User: The target here is the Sigma 54 modulation protein / S30EA ribosomal protein from bacteria, and it has only one tryptophan, which lies in the patch this antibody covers. Residues are numbered sequentially along each chain.
Target sequence: MQVSFVQRQFNASDELKKLIEDKAERRFGHLLPDDSEIRVLLATEKAKTVFEVSVTTWGEIFKSQETTADLYPIIDVVFEKVERQIQKKKDMFQERRTGGRR
Starting antibody, VH and VL: VH: QVQLQESGPGLVKPSETLSVTCTVSGGPVIDPFISLGWIRQPPGKGLEWIGSIGSSGRPYYNPSLKSRVTISVDTSKNQFSLKLSSVTAADTAVYYCARKDFQFGSSPDDSGTSFISHWGQGTLVTVSS VL: DIQMTQSPSTLSASVGDSVTITCRASQSISSRLAWYQQKPGKAPKLLIYKASTLQSGVPSRFSGSGSGTEFTLTISSLQPDDFATYYCQQGYRFPYTFGQGTKLEIK

This is the structural model for those sequences.
């Protein structure tokens, strides 16, 4: 999987980018095929930060966005919301493979 | 149990389109945990990945071939196909279809992985006048 | 593109020897490396995936190791059936790429 950054009126440090990349690998590295794409949006709007994580995999897009005055606490919240969407879809695929019923 | 079998004309004239079809038995062509791909090998040479297609229907092509390659899936026949346009003698090769599986990792410390689990027998396509 | 470099290109050995084939990636691929065996006129056959996981039905004399940029395939106690060409392949990033191959020859 590959992480890309979109920055709009926001200049992320290399340290912040590495933090986000490490969290993506930890959250998604065991869940996502190698043809998966992760896009991170960092934008400034009216003195707040817009933070979005968008995962393209399995022919679908899984995303969550938050607007916050304090970015660092929200990073895990956004990743967790996206991970839950992906996990839910993975469970649906596995249910279909087992037949789902008898 | 899963078996892949290539079929195609064997001989193609320069500047024409090379076409090979892979028939899959014992498994689906559309599955979120698999992708289907094409690899070629010129006689006496190494392996070159051509491209692959997964359950999304979005193909991924080798940039060296991208403008000439089309991969498509026919779920009704359980087949997928390769088309390579504007061929030259350099495109003479054995063409393999392949199934790539994805295995989930069990934890954040156990990365998921993709690997080619099954290869077709291969079919030689010769580009010659 | 991630370049995969195998060494040696050709390796001569006798039945009963142990041999090691090396594969080097031009950038880190984590453990997303597979090894294939190919005999003349045949399709490649998967031996090892995830750098060190042995595919079902592959003899335990085959083993793999490494992560990041350097990987090895070891074949202990060579058998006549093991004389073939071996390829590594990275599954980390498109386009997928193979090493140029290592031909393991008898004697």
């Amino acid at each position: 999987m590959q992480v890309s950054f979109v920055q709009r009126q926001f200049n992320a440090s290399d340290e912040l980018k590495k933090l986000i990349e490490d969290k993506a690998e930890r959250r998604f590295g065991h869940l996502l095929p190698d043809d998966s794409e992760i896009r991170v949006l960092l934008a400034t709007e009216k003195a707040k930060t817009v933070f979005e994580v968008s995962v393209t995999t399995w022919g679908e897009i899984f995303k969550s966005q938050e607007t916050t005055a304090d970015l660092y606490p929200i990073i895990d919240v956004v990743f967790e919301k996206v991970e839950r969407q992906i996990q839910k879809k993975k469970d649906m695929f596995q249910e279909r493979r087992t037949g789902g019923r008898r | 149990q899963v078996q892949l079998q290539e079929s195609g004309p064997g001989l193609v004239k320069p500047s024409e389109t090379l076409s090979v079809t892979c028939t899959v038995s014992g498994g689906p062509v559309i599955d979120p945990f698999i992708s289907l791909g094409w690899i070629r090998q010129p006689p006496g040479k190494g392996l070159e990945w051509i491209g692959s297609i997964g359950s999304s229907g979005r193909p991924y092509y080798n940039p060296s071939l991208k403008s000439r390659v089309t991969i498509s899936v026919d779920t009704s026949k359980n087949q997928f196909s390769l088309k390579l346009s504007s061929v030259t003698a350099a495109d003479t090769a054995v063409y393999y279809c392949a199934r790539k599986d994805f295995q989930f990792g069990s934890s954040p410390d156990d990365s998921g992985t993709s690997f080619i689990s099954h290869w077709g027998q291969g079919t030689l396509v010769t580009v010659s006048s | 593109d991630i370049q995969m470099t195998q060494s040696p290109s050709t390796l001569s050995a006798s039945v009963g020897d142990s041999v090691t084939i090396t594969c080097r990636a031009s950038q880190s691929i984590s453990s997303r490396l597979a090894w294939y065996q190919q005999k003349p006129g045949k399709a490649p056959k998967l031996l090892i995936y995830k750098a060190s996981t042995l595919q079902s039905g592959v003899p335990s004399r085959f083993s793999g190791s490494g992560s990041g940029t350097e990987f090895t395939l070891t074949i202990s106690s060579l058998q006549p059936d093991d004389f073939a060409t071996y390829y590594c392949q990275q599954g980390y990033r498109f386009p997928y790429t193979f090493g140029q191959g290592t031909k393991l020859e008898i004697k």
What does the binder do around that tryptophan?

Advisor: H:Pro32 and H:Phe104 both pack on target Trp58, and H:Phe33 sits nearby on target Phe93 and Arg97. Around this greasy centre lies charge. H:Lys100 pairs with target Asp34, H:Arg58 with target Glu37, H:Asp31 with target Arg97 and H:Asp109 with target Arg26. The light chain adds a little at target Asp34 and Asp35. All of this is computed, not measured: a model predicts each interface, and the verdicts on binding come from scoring those predictions.

User: Take H:Gly112→Ser, in the long CDR-H3. What does a small polar side chain do there?

Advisor: The predicted effect is positive, so this design becomes the parent. Gly112 offers only a backbone-to-backbone hydrogen bond with target Gly29. Ser112 keeps it, and its side chain adds hydrogen bonds to the backbone of target Gly29 and Leu32 and touches His30. The likely reason is that the hydroxyl satisfies polar backbone that glycine leaves unused.

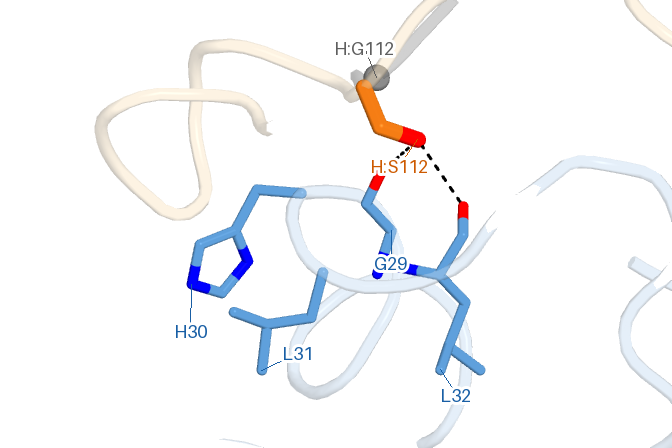
H:Gly112→Ser beside target Gly29, His30, Leu31 and Leu32, with the old side chain in gray, the new one in orange and the target in blue. Here and below, any dashes link polar atoms that lie close in one sampled model; the text counts only contacts that most of the models share.

User: Now H:Ser112→Val/L:Tyr96→Phe. Each removes a hydroxyl, one in CDR-H3 and one in CDR-L3. How does the pair do?

Advisor: It scores below the parent. Val112 keeps the backbone pairing with target Gly29 and packs on His30, Leu31 and Leu32, but Ser112's side-chain hydrogen bonds are gone. Phe96 still packs on target Asp34 without Tyr96's hydrogen bond to it. Lost polar contacts probably outweigh the added grease, though the pair can't be separated, and H:Asp109 also loses its salt bridge to target Arg26.

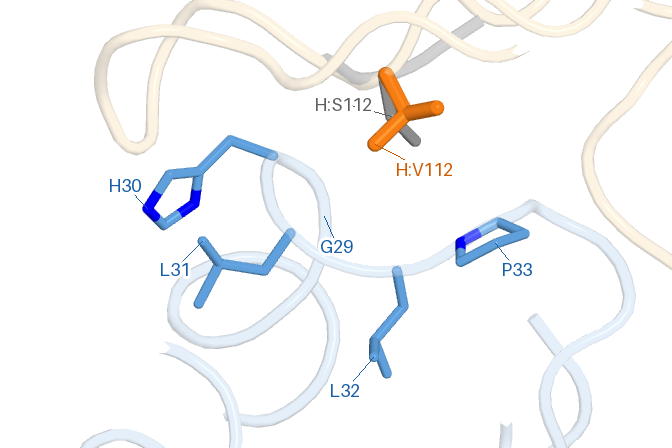
H:Ser112→Val beside target Gly29, His30, Leu31, Leu32 and Pro33.

User: What about H:Arg58→Lys/L:Gly91→Ser? The first, in CDR-H2, swaps one positive charge for another.

Advisor: There is essentially no predicted change, and the parent stays. Arg58 and Lys58 both form a salt bridge with target Glu37, while residue 91 of the light chain only grazes target Asp34 in either form. Keeping the charge is probably what matters at position 58.

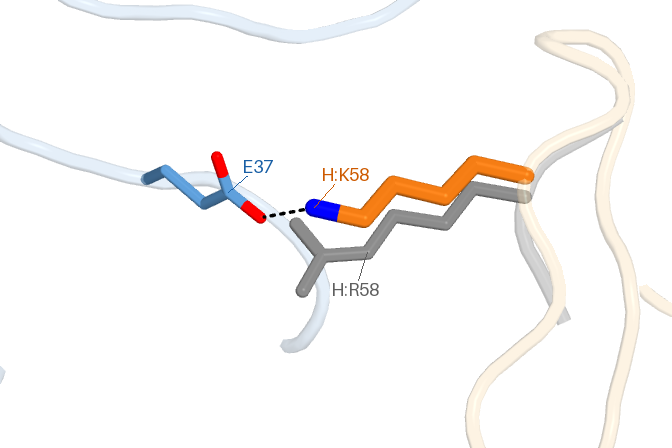
H:Arg58→Lys beside target Glu37.

User: Next is H:Tyr60→Lys/L:Phe94→Tyr. One puts a positive charge in CDR-H2, the other a hydroxyl on a CDR-L3 ring.

Advisor: The modelled interaction gets stronger, and this design is the new parent. Tyr60 packs on target Asp35, with hydrogen bonds to its backbone and to Glu37; Lys60 instead forms a salt bridge with Glu37. Phe94 packs on Asp35, whereas Tyr94 has no steady contact. A positive charge suits this acidic edge, which may explain the gain, but the two substitutions arrive together.

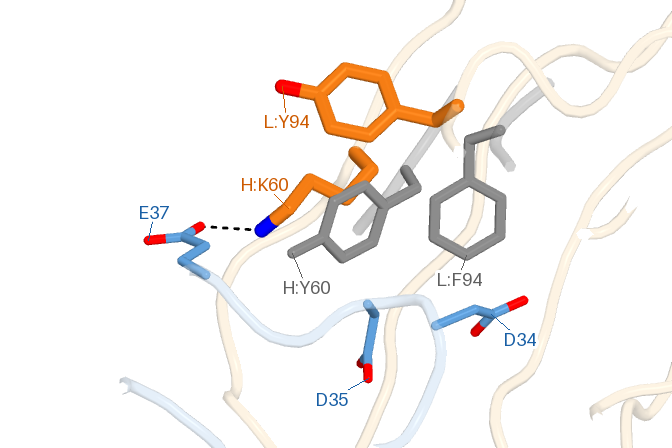
H:Tyr60→Lys and L:Phe94→Tyr beside target Asp34, Asp35 and Glu37.

User: Then H:Phe33→Tyr/H:Ser114→His, in CDR-H1 and CDR-H3. Does the extra polarity help?

Advisor: No, the design scores below the parent. Tyr33 holds the same partners as Phe33, target Phe93 and Arg97. His114 even gains contacts, packing on target Pro33 and Asp34 and bonding to the Asp34 backbone, where Ser114 merely brushes Asp34. The local contacts don't explain the drop. Elsewhere, H:Pro32 and H:Ser55 lose their packing on target Trp58, which may be part of it.

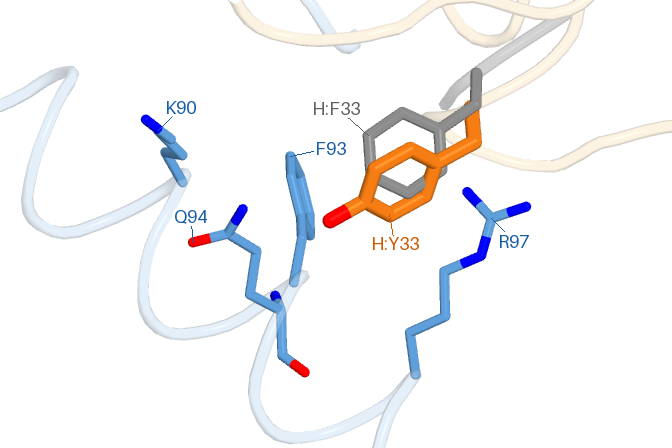
H:Phe33→Tyr beside target Lys90, Phe93, Gln94 and Arg97.

User: How about H:Phe102→Ile/L:Tyr96→Phe? An aromatic ring in CDR-H3 becomes a smaller branched chain, and the light chain loses a hydroxyl.

Advisor: The predicted effect is negative. Phe102 packs on target Leu32 and Pro33, while Ile102 reaches only Pro33. Phe96 keeps its packing on target Asp34 but not Tyr96's hydrogen bond to the Asp34 backbone. Less surface covered by residue 102 is a plausible cause, though the light-chain change could share the blame.

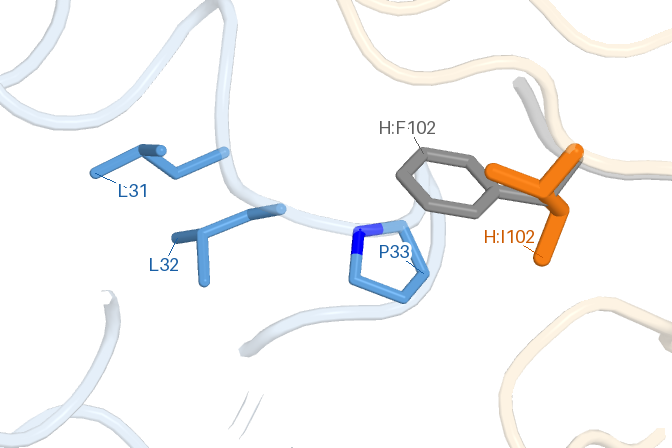
H:Phe102→Ile beside target Leu31, Leu32 and Pro33.

User: Here is a single change, L:Tyr92→Met in CDR-L3. Does losing that ring matter?

Advisor: Hardly: the design scores level with the parent, which is kept. Tyr92 packs on target Met1 and its side chain bonds to the Met1 backbone; Met92 has a backbone-to-backbone hydrogen bond there instead. One modest contact replaces another at the rim, which probably accounts for the tie.

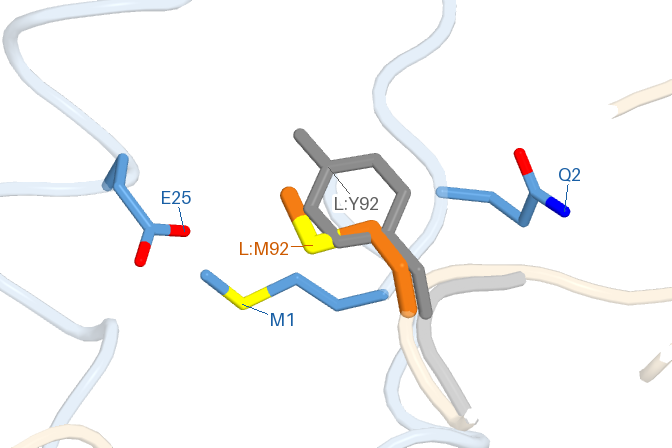
L:Tyr92→Met beside target Met1, Gln2 and Glu25.

User: Back to CDR-H1 with H:Phe33→Ser, on its own. What happens when the ring goes altogether?

Advisor: The modelled interaction gets weaker. Phe33 packs on target Phe93 and Arg97, while Ser33 keeps only a hydrogen bond to Arg97. A small polar side chain can't cover target Phe93 as a ring does, and with no second substitution, the loss belongs to this one.

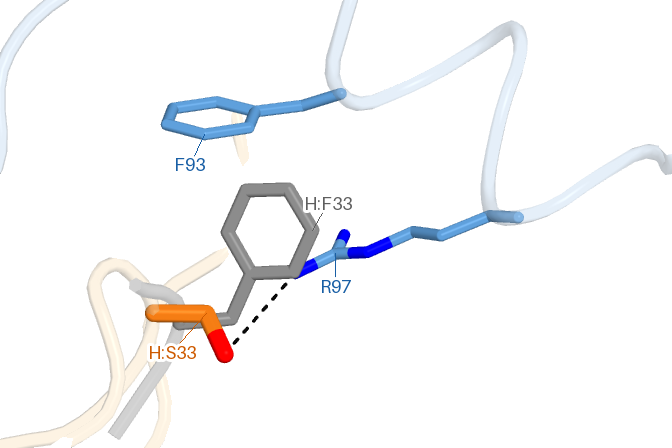
H:Phe33→Ser beside target Phe93 and Arg97.

User: Consider H:Ser107→Gly/H:Ser112→Arg, both in CDR-H3. Position 112 now carries something long and charged.

Advisor: This design scores far below the parent. Arg112 packs on target His30 and Pro33 and bonds to the Leu32 backbone, but the pairing with the Gly29 backbone that Ser112 makes is gone. Residue 107 just grazes His30 before and after. Arginine's bulk may be too much for this close-fitting spot, although the glycine came along with it.

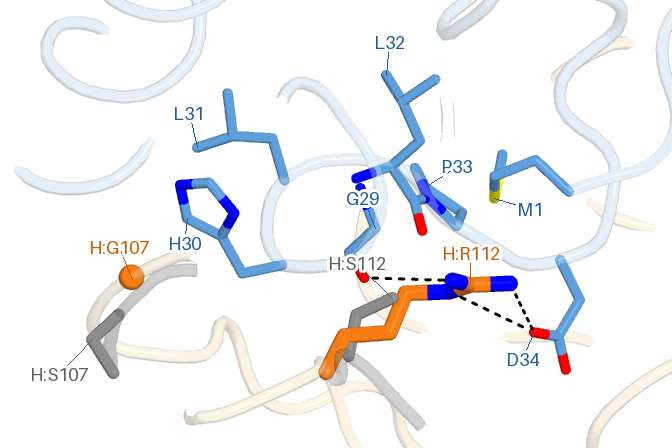
H:Ser112→Arg and H:Ser107→Gly beside target Met1, Gly29, His30, Leu31, Leu32, Pro33 and Asp34.

User: And H:Ser55→Glu/H:Lys100→Glu? That places two negative charges, one in CDR-H2 and one in CDR-H3.

Advisor: The predicted effect is strongly negative. In the parent, Ser55 packs on target Trp58 and pairs with the Gly59 backbone, and Lys100 forms a salt bridge with target Asp34. The model finds no trustworthy placement for the variant, so its new contacts can't be read. Negative charge facing an acidic patch would be expected to repel, but the two changes can't be told apart.

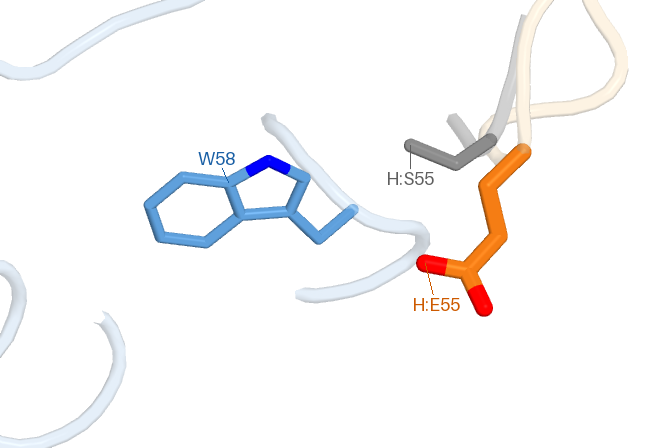
H:Ser55→Glu beside target Trp58.

User: Now H:Ser107→Ala/H:Asp109→Leu, which trades a CDR-H3 acid for a greasy side chain.

Advisor: It falls far below the parent. Asp109 forms a salt bridge with target Arg26; Leu109 only skims His30. Ala107 loses what was already a faint touch on His30. Leaving Arg26 without its opposite charge is the likeliest reason, with some doubt because the substitutions are paired.

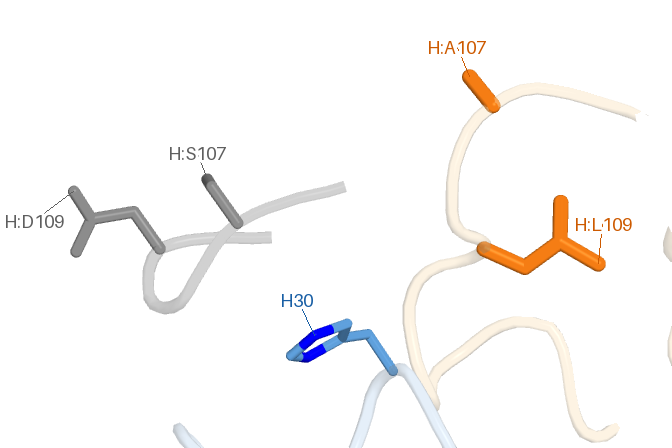
H:Asp109→Leu and H:Ser107→Ala beside target His30, with the old binder laid onto the new pose.

User: What of H:Phe33→Tyr/H:Phe104→Leu? It alters two of the rings at the greasy centre.

Advisor: The modelled interaction becomes much weaker. Phe104 packs on target Leu31, Trp58 and Lys90; Leu104 holds Leu31 and Lys90 and adds Leu32, but lets go of Trp58. Tyr33 stays on target Arg97 and loses Phe93. A smaller, non-aromatic side chain probably serves Trp58 poorly, though the tyrosine may contribute.

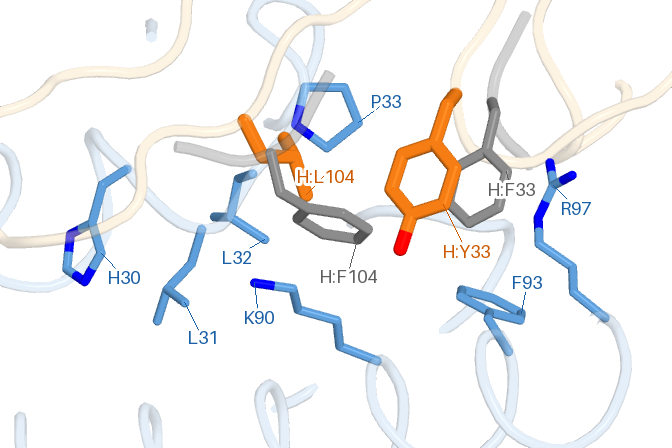
H:Phe104→Leu and H:Phe33→Tyr beside target His30, Leu31, Leu32, Pro33, Lys90, Phe93 and Arg97.

User: Try H:Ser107→Tyr/H:Pro108→Ala, neighbours in CDR-H3. One grows and the other shrinks.

Advisor: The pair scores below the parent. Pro108 packs on target Arg26 and His30, and Ala108 scarcely reaches either. Tyr107, for all its size, touches His30 no more than Ser107 does. The smaller side chain at 108 may cost useful packing, but contacts at target Trp58 are lost too, so the cause is uncertain.

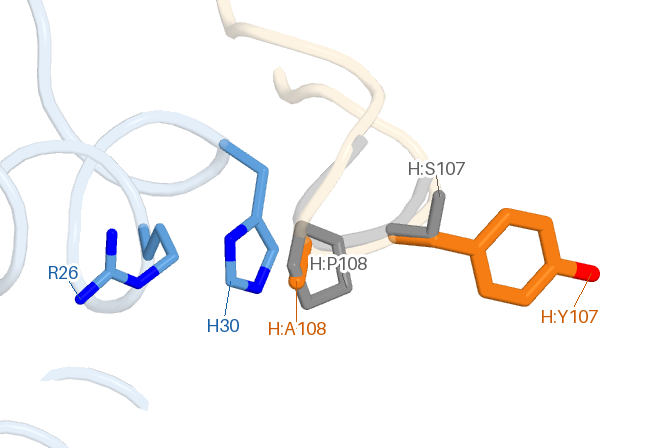
H:Pro108→Ala and H:Ser107→Tyr beside target Arg26 and His30.

User: Next, H:Gly54→Pro/H:Asp110→Ser. A CDR-H2 glycine becomes proline, and CDR-H3 gives up a negative charge.

Advisor: The design scores above the parent and replaces it. Gly54 barely meets target Asp35, while Pro54 packs on it. Residue 110 stays at the fringe of His30 either way. Proline's extra surface may help, but the gain can't be assigned to one substitution. It also comes despite the loss of H:Lys100's salt bridge to target Asp34.

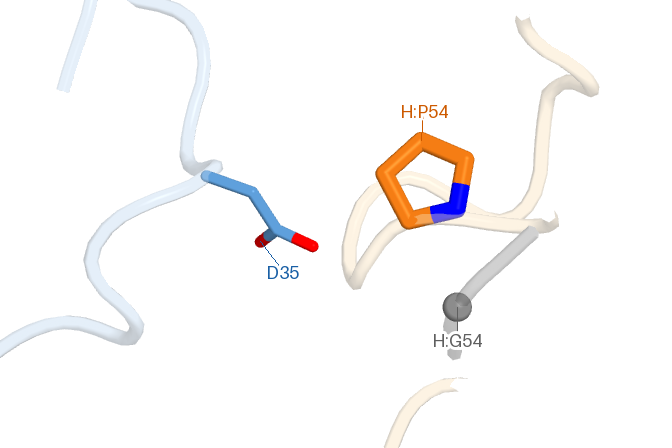
H:Gly54→Pro beside target Asp35.

User: Does L:Tyr92→Met behave differently in this newer parent?

Advisor: No, the two are again about equal, and the parent stands. Tyr92 now has no steady contact with the target, and Met92 just brushes target Gln2. A side chain with so little to hold probably has little to lose.

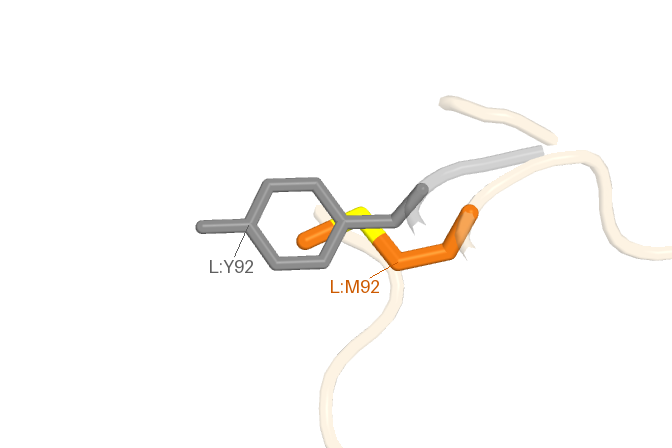
L:Tyr92→Met, with no target residue close enough to be drawn.

User: Then H:Lys60→Tyr/H:Ser114→Thr, which brings the original tyrosine back to CDR-H2 and adds a methyl group in CDR-H3.

Advisor: The predicted effect is negative. Lys60's salt bridge with target Glu37 gives way to Tyr60's packing on Asp35 and a hydrogen bond to its backbone. Thr114 keeps a hydrogen bond to target Asp34 and packs on it, but Ser114's backbone bond there is lost. Losing the charge opposite Glu37 is a reasonable explanation, if not a proven one.

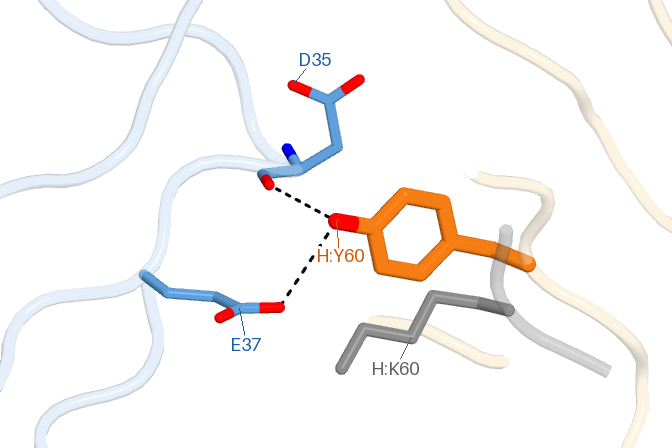
H:Lys60→Tyr beside target Asp35 and Glu37.

User: What about H:Phe104→Tyr/H:Pro108→Leu? The ring at 104 stays but gains a hydroxyl.

Advisor: This one lands far below the parent. Phe104 packs on target Leu31, Leu32, Pro33, Trp58 and Lys90, and Pro108 on Arg26 and His30. The variant's pose is too uncertain to say what replaces those contacts. A hydroxyl in such a greasy pocket could be costly, but the leucine may be equally at fault.

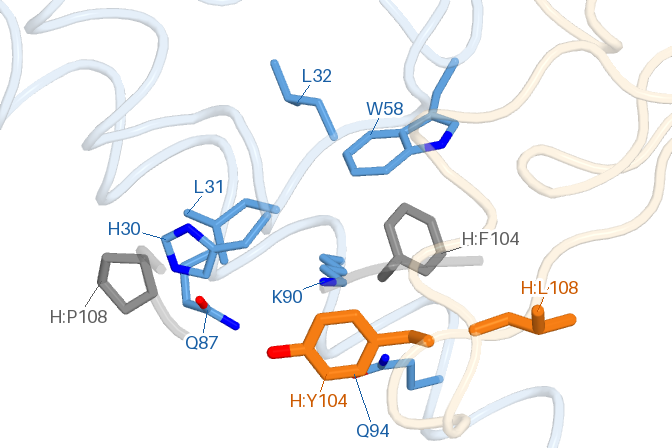
H:Phe104→Tyr and H:Pro108→Leu, laid onto the earlier design's pose, beside target His30, Leu31, Leu32, Trp58, Gln87, Lys90 and Gln94.

User: And H:Lys60→Tyr/L:Arg93→Asn, with the same CDR-H2 change but a different partner in CDR-L3?

Advisor: It too scores below the parent. Tyr60 again swaps the salt bridge with target Glu37 for contacts with Asp35. Asn93 does gain a hydrogen bond to target Gln2 and packs on it, where Arg93 barely reached. New contact at the rim apparently doesn't make up for the charge lost at position 60.

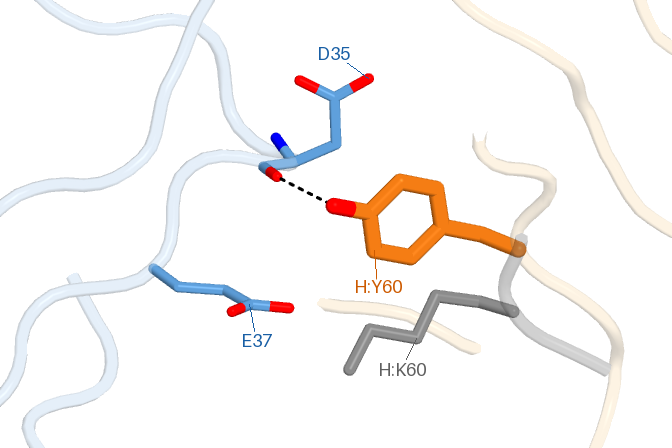
H:Lys60→Tyr beside target Asp35 and Glu37.

User: So which design ends up on top, and what does it teach about this target?

Advisor: The best is the parent carrying H:Gly54→Pro, H:Tyr60→Lys, H:Asp110→Ser, H:Gly112→Ser and L:Phe94→Tyr. It is predicted to bind far better than the start, on an interface modelled with moderate confidence.
Final antibody, VH and VL: VH: QVQLQESGPGLVKPSETLSVTCTVSGGPVIDPFISLGWIRQPPGKGLEWIGSIPSSGRPKYNPSLKSRVTISVDTSKNQFSLKLSSVTAADTAVYYCARKDFQFGSSPDSSSTSFISHWGQGTLVTVSS VL: DIQMTQSPSTLSASVGDSVTITCRASQSISSRLAWYQQKPGKAPKLLIYKASTLQSGVPSRFSGSGSGTEFTLTISSLQPDDFATYYCQQGYRYPYTFGQGTKLEIK

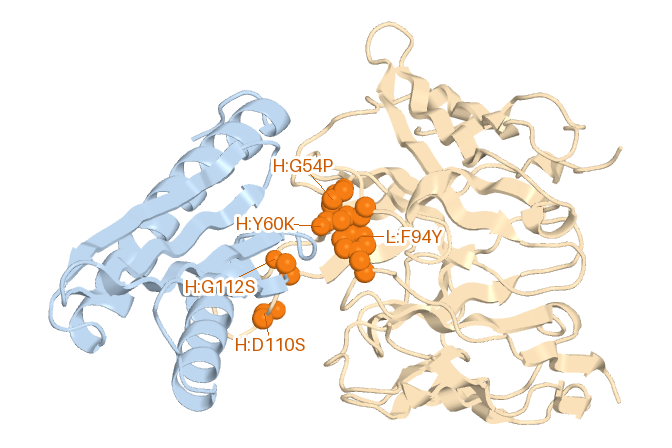
The whole final complex, with the target in pale blue, the binder in pale orange and the side chains that differ from the start as orange spheres.

The predictions favor an aromatic, greasy centre. Phenylalanine at H:33 covers target Phe93, and serine alone there is worse; tyrosine appears only in weaker pairs. Phenylalanine at H:104 serves target Trp58 and its neighbours, and both pairs that change it fall far behind. H:Phe102 and H:Pro108 also look worth keeping, on paired evidence.

Around that centre, charges should oppose the target's. Lysine at H:60 faces target Glu37 and does better than tyrosine in three different pairings. Arginine or lysine seems to serve at H:58. H:Lys100 meets the acidic Asp34 and Asp35, so glutamate is best avoided there, and H:Asp109 answers target Arg26, where leucine looks poor.

H:112 wants a small polar side chain: serine beats glycine on its own, while valine and arginine fare worse in pairs. Proline at H:54 is promising but untested apart from H:Asp110→Ser. L:92 tolerates either tyrosine or methionine, so effort is better spent on the heavy chain's contacts.